The binder covered a patch of strand and loop residues on the SUKH-3 immunity protein of a Streptomyces toxin-antitoxin system, where aromatic rings lay among acidic side chains. Every structure and every verdict on binding here came from computation, not measurement.

Target sequence: MGVTLPGYMDLDAYDRADTRLRGRGTDRMNDSSDRRAIQEIRIALPETADLQVQPLDLDDACRRYTEDGYEVTAQLRQFLAVYGELTVAWTSGEWTHELTTSVERALESTHATPRTLAVLTKRLGFPVSLVGTAFDTEEAVLLAENGDILLYGDAGFQRVASGFGSAVRALVTGDWDKSYF

Starting binder, three helices in 69 residues: PPPTAAERERVLLAFRAVFERKVARAERRGGEEGLARIEDLRAQMAAFHEAMRAGSFREMKRLLRELRR

The two are predicted to dock like this:
């Protein structure tokens, strides 16, 4: 069963089939199960993608979300514990794109606010949490109750992938269903 | 040479500003014509985002010119 919360899939379980060692890795550090999930993401990414992880104080992160008016569900807390403060950069065409789960950056998003999330939940028919931003547009990265990762911005919603690891790979490679809803 | 971050930001902000004004105008017009116009504007915004994701500054500028027409 691992350390997955009751009723939730382990977010990194979906990516185990794709693991492959790439880059230098983190041999100098005492890796934990959280770092295993990030290592699986690193291995799944093209060699040219840059992945940076910053330390996370989980209680402080949840406090900051709450102070800004967001509900911190068990699912959001678990997401932050595993994937919080991750930044991925890659080049497409003439410039570099970025995906981040930085708490500061997420809370500065212009596409999502606590009131906006309530409206979006009603439109979608299921709860979502704000977990990050992507691209120069700083589109909101949303975690759906079922584990799906959505993008939300000026043109509406796109469903990127089931699970965050798959979503990172999809965003970096540009390989997801571009239909808006 | 590649566009600077400031050049990209200016085009993005211009596109958003024109888009928002045209959506507001279409909303005031209302009816089936207003809704059809909003749908077309959303398609143009989607195309603009795809041009940004592809890293094509030339296409972003082309789409802004089309939106302004």

The binder's first helix met target W95, D136 and T137, while its second ran past target E139, D154, A155, W176 and Y180. Each round put two binder mutations into the working design, the best so far.

Round 1 changed P to H at position 3 and A to F at position 46, and ranked far lower. Binder P3 had rested against target E94 and W95, and A46 against target Y180. The mutant could not be placed reliably, leaving the cause open.

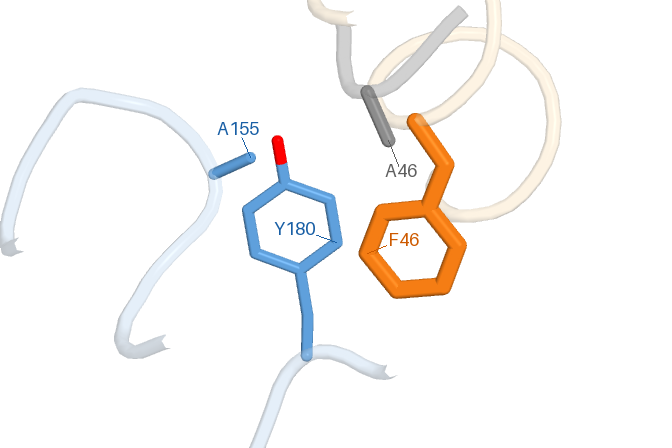
A to F at position 46 near target A155 and Y180, with old side chains gray, new ones orange and target residues blue. The close-ups each come from a single predicted structure, whose polar contacts are dashed; the discussion ignores those that don't recur across predictions.

Round 2, L to R at position 12 and M to I at position 52, was expected to enhance affinity greatly and became the working design. L12 had leaned on target T137, whereas R12 only grazed D136 and T137. I52 kept methionine's contact with T137 but not D136. Binder R16 and R53 also lost hydrogen bonds, so the contacts did not explain the gain.

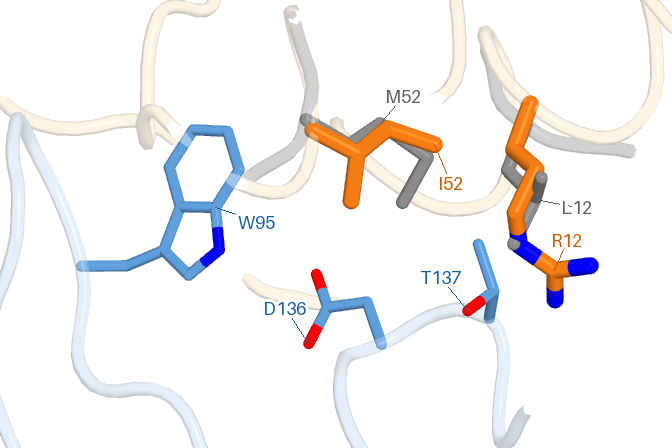
L to R at position 12 and M to I at position 52, with target W95, D136 and T137.

In round 3, P to R at position 3 with I to M at position 52 was predicted to be severely damaging. The pair removed the proline on target E94 and W95 and the isoleucine on T137, and no dependable binding arrangement emerged.

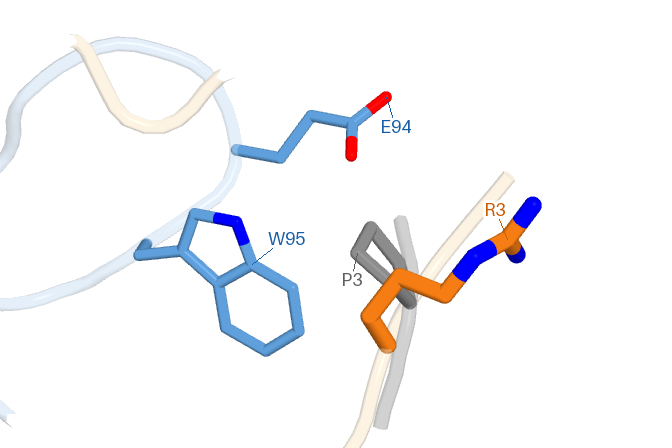
P to R at position 3, with target E94 and W95.

Round 4 combined F to Y at position 57 with M to F at position 60 and scored far below the working design. F57 had hydrogen-bonded to target E94 through its backbone, and M60 had lain against W95. The mutant's placement was uncertain, but a rigid ring may have fitted that tryptophan less well than flexible methionine.

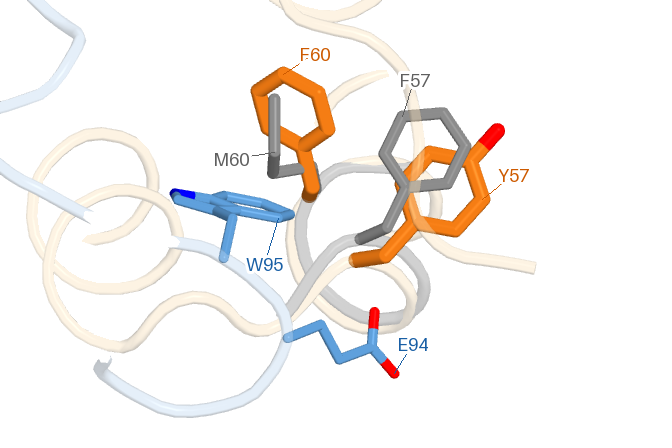
F to Y at position 57 and M to F at position 60, with target E94 and W95.

Round 5 paired R to K at position 53 with F to Y at position 57, ranked higher and was carried forward. Like arginine, K53 lay against target F135 and W176, formed a salt bridge with E139 and hydrogen-bonded to Q158. It lost a backbone bond to H97 but added a hydrogen bond to Y180, while binder E50 gained bonds to Q158 and Y180. The smaller lysine tip perhaps made room for this network. Y57 kept its backbone bond, shifting suspicion for round 4 toward F60.

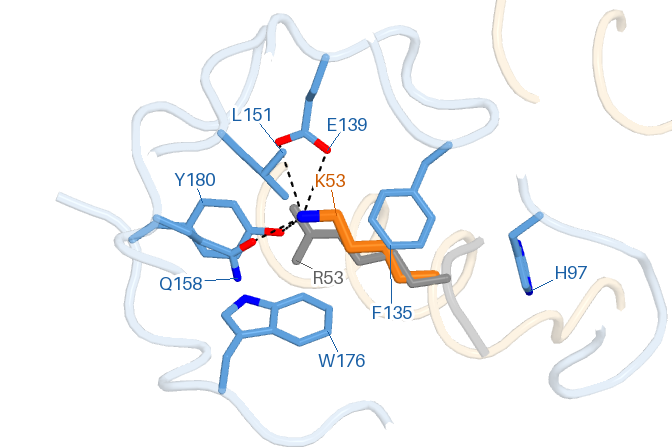
R to K at position 53, with target F135, E139, Q158, W176 and Y180.

P to K at position 2 and I to M at position 52, in round 6, were expected to reduce affinity. Both residues at position 2 merely brushed target E94, and M52 covered D136 and T137, as I52 by then did. The contacts offered no explanation, though the result agreed with round 2 in favoring isoleucine.

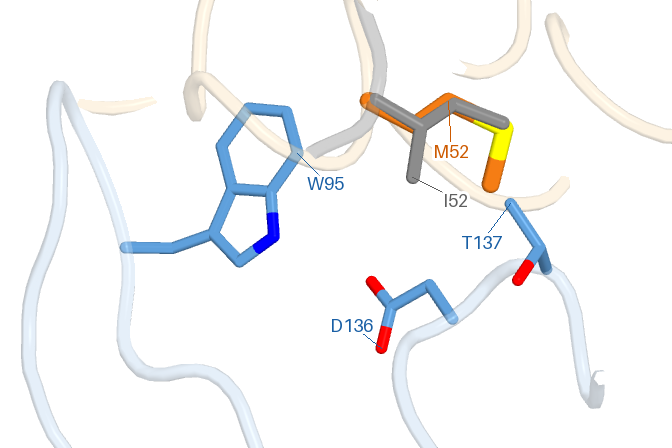
I to M at position 52, with target W95, D136 and T137.

Round 7 introduced M to S at position 45 and H to Y at position 49, and scored below the working design. M45 had covered target D154 and A155, but short serine scarcely reached A155. Y49 gained a hydrogen bond to D154 and lost histidine's contact with E139. The lost packing may have outweighed the new bond.

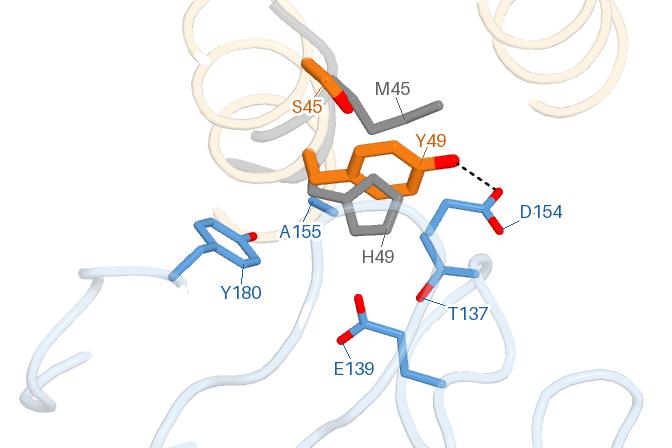
M to S at position 45 and H to Y at position 49, with target T137, E139, D154 and A155.

Round 8, E to R at position 20 with A to K at position 46, was predicted to be advantageous and became the working design. Position 20 made no lasting target contact either way. K46 extended alanine's contact with target Y180 to include A155. That reach may have helped, as may the added positive charge near an acidic surface.

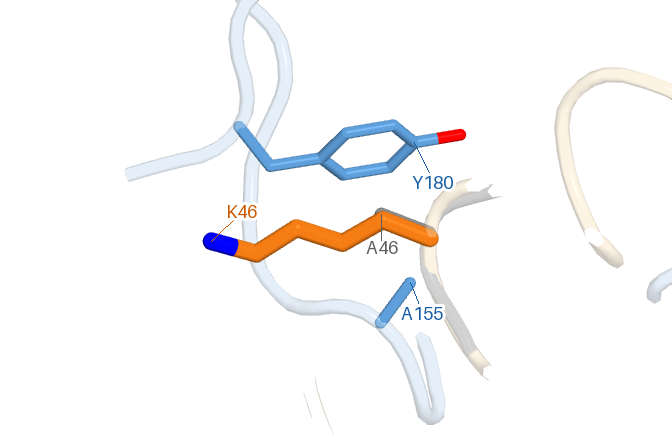
A to K at position 46, with target A155 and Y180.

With R to F at position 12 and K to R at position 53, round 9 ranked lower. R12 had come to hydrogen-bond with the backbone of target D136, which phenylalanine's side chain could not do; F12 sat on T137 instead. R53 regained its backbone bond to H97, and binder R20 formed a salt bridge with D154. However, the Y180 bond from position 53 vanished, along with E50's bonds to Q158 and Y180, supporting the idea that lysine sustained this network.

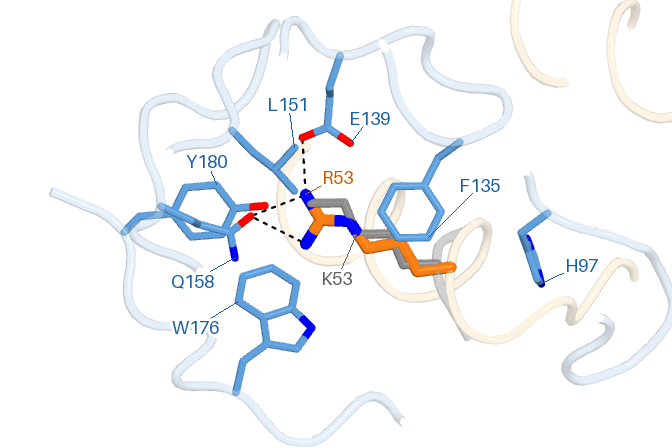
K to R at position 53, with target H97, E139, Q158, W176 and Y180.

Round 10 changed I to L at position 52 and A to G at position 54, and was expected to reduce affinity sharply. L52 still touched target D136 and T137, and G54, like alanine, only skimmed S92, G93 and H97. Elsewhere, binder R12 lost its bond to D136, E50 its bond to Q158, and H49 its contact with E139. Glycine may have loosened the helix, or leucine's different branching may have shifted it.

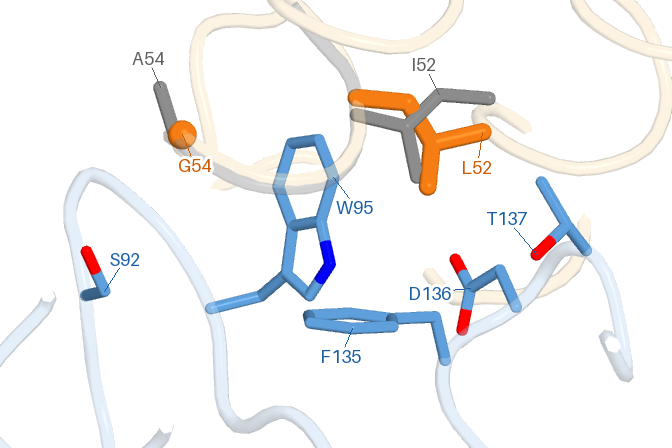
I to L at position 52 and A to G at position 54, with target S92, F135, D136 and T137.

In round 11, P to D at position 2 and Y to M at position 57 were predicted to be damaging. M57 preserved the backbone bond to target E94, but D2 lost proline's faint contact there, and binder P3 came away from E94 and W95. Repulsion between D2 and E94 was one possible cause.

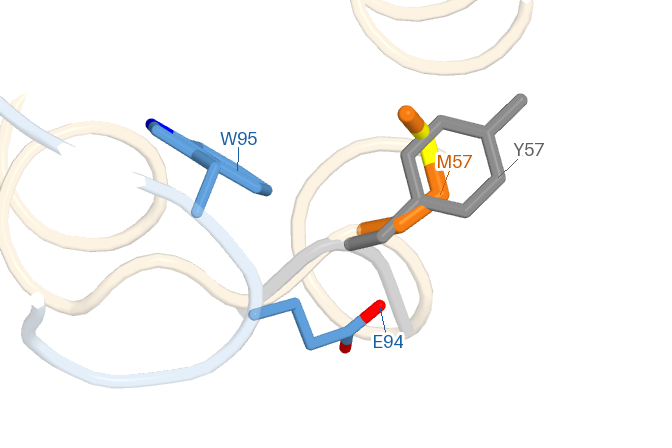
Y to M at position 57, with target E94 and W95.

Round 12 brought R to D at position 12 and K to P at position 46, and ranked lower. D12 gave up arginine's hydrogen bond and hardly reached target D136, a like charge. P46 still met A155 and Y180, but proline may have strained the helix, and both mutations removed positive charge.

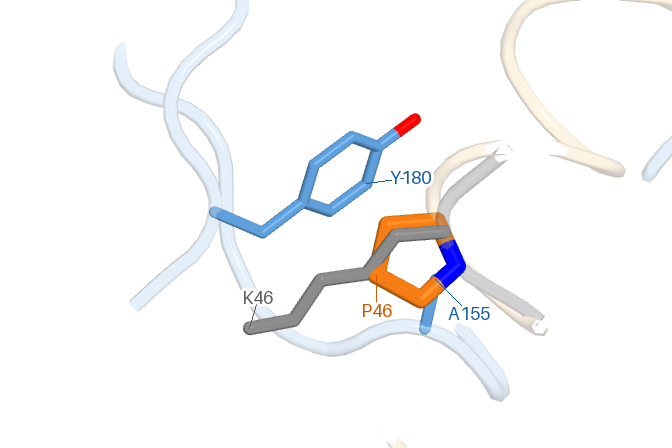
K to P at position 46, with target A155 and Y180.

E to S at position 50 and G to P at position 55 put round 13 far below the working design. E50 had bonded to target Q158 and Y180, and the G55 backbone to that of E94. No trustworthy complex was obtained. Serine was probably too short for those bonds, and proline lacks both glycine's flexibility and a backbone NH.

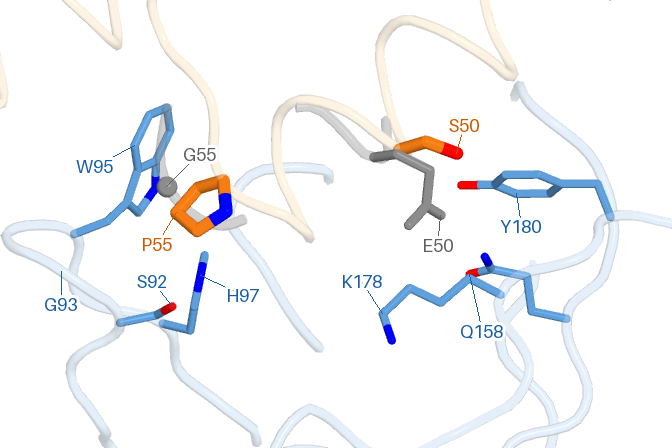
E to S at position 50 and G to P at position 55, with target S92, W95, Q158 and Y180.

Round 14, P to E at position 3 with K to M at position 46, was predicted to be highly damaging. E3 lost proline's hold on target E94 and W95, possibly repelled by E94. Uncharged M46 kept Y180 but not A155, so both sites gave up contact.

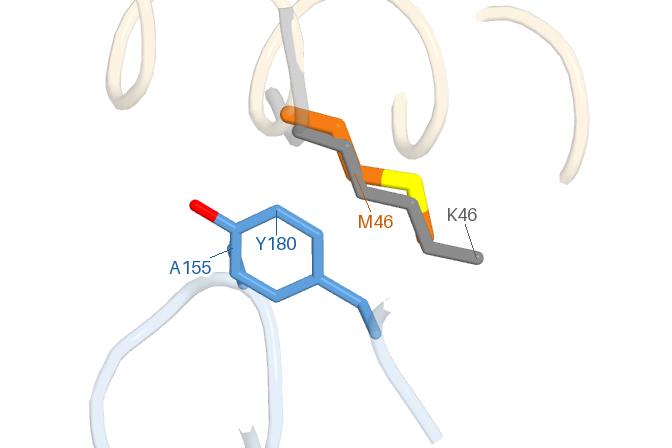
K to M at position 46, with target A155 and Y180.

Round 15 changed K to L at position 46 and G to F at position 55, and ranked far lower. It replaced the lysine on target A155 and Y180 and the glycine bonded to E94, and the binder found no convincing position. As in round 13, the loop may have needed a shape that glycine adopts most easily.

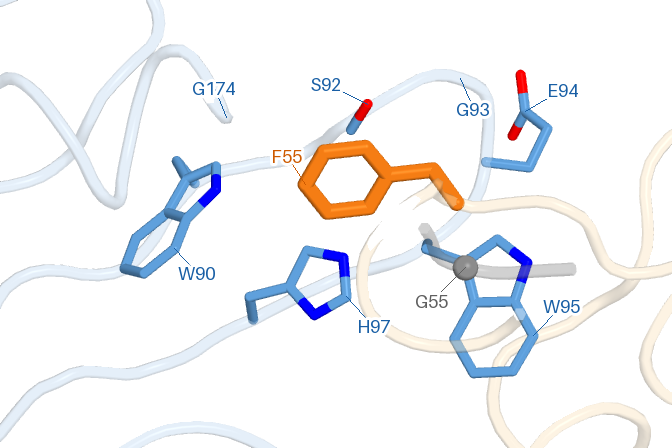
G to F at position 55, with target S92, G93, E94 and W95.

The best design overall came from round 8 and carried the mutations of rounds 2, 5 and 8. It ranked far higher than the start, with a confidently predicted interface.

Final sequence: PPPTAAERERVRLAFRAVFRRKVARAERRGGEEGLARIEDLRAQMKAFHEAIKAGSYREMKRLLRELRR

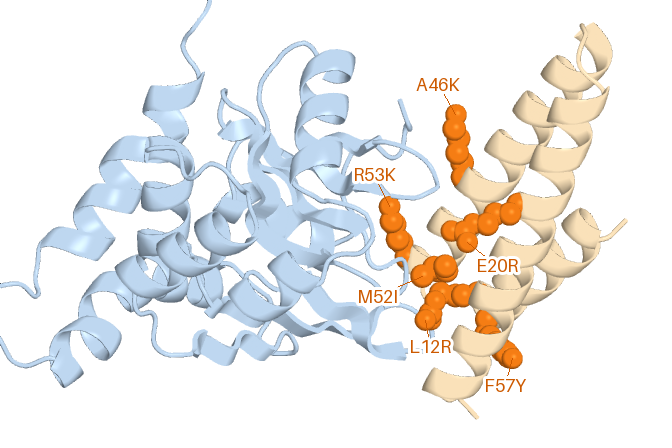
The final complex, with the target pale blue, the binder pale orange and side chains that differ from the start as orange spheres.

With mutations always paired, individual preferences remained inferences. On the binder's second helix, the predictions favored lysine at 53, between target F135 and W176 and paired with E139, and glutamate at 50 for Q158 and Y180. They also favored methionine at 45 and lysine at 46 over target A155, histidine at 49 beside E139, and branched isoleucine at 52 on D136 and T137. Binder arginines at 8 and 12 suited acidic target D136. Around target E94 and W95, the predictions preferred proline at 3, glycine at 55, a backbone bond from tyrosine at 57 and methionine at 60. They argued against acidic residues at 2, 3 or 12, glycine or proline in the second helix, shortening the side chains at 45 or 50, and replacing P3 or G55.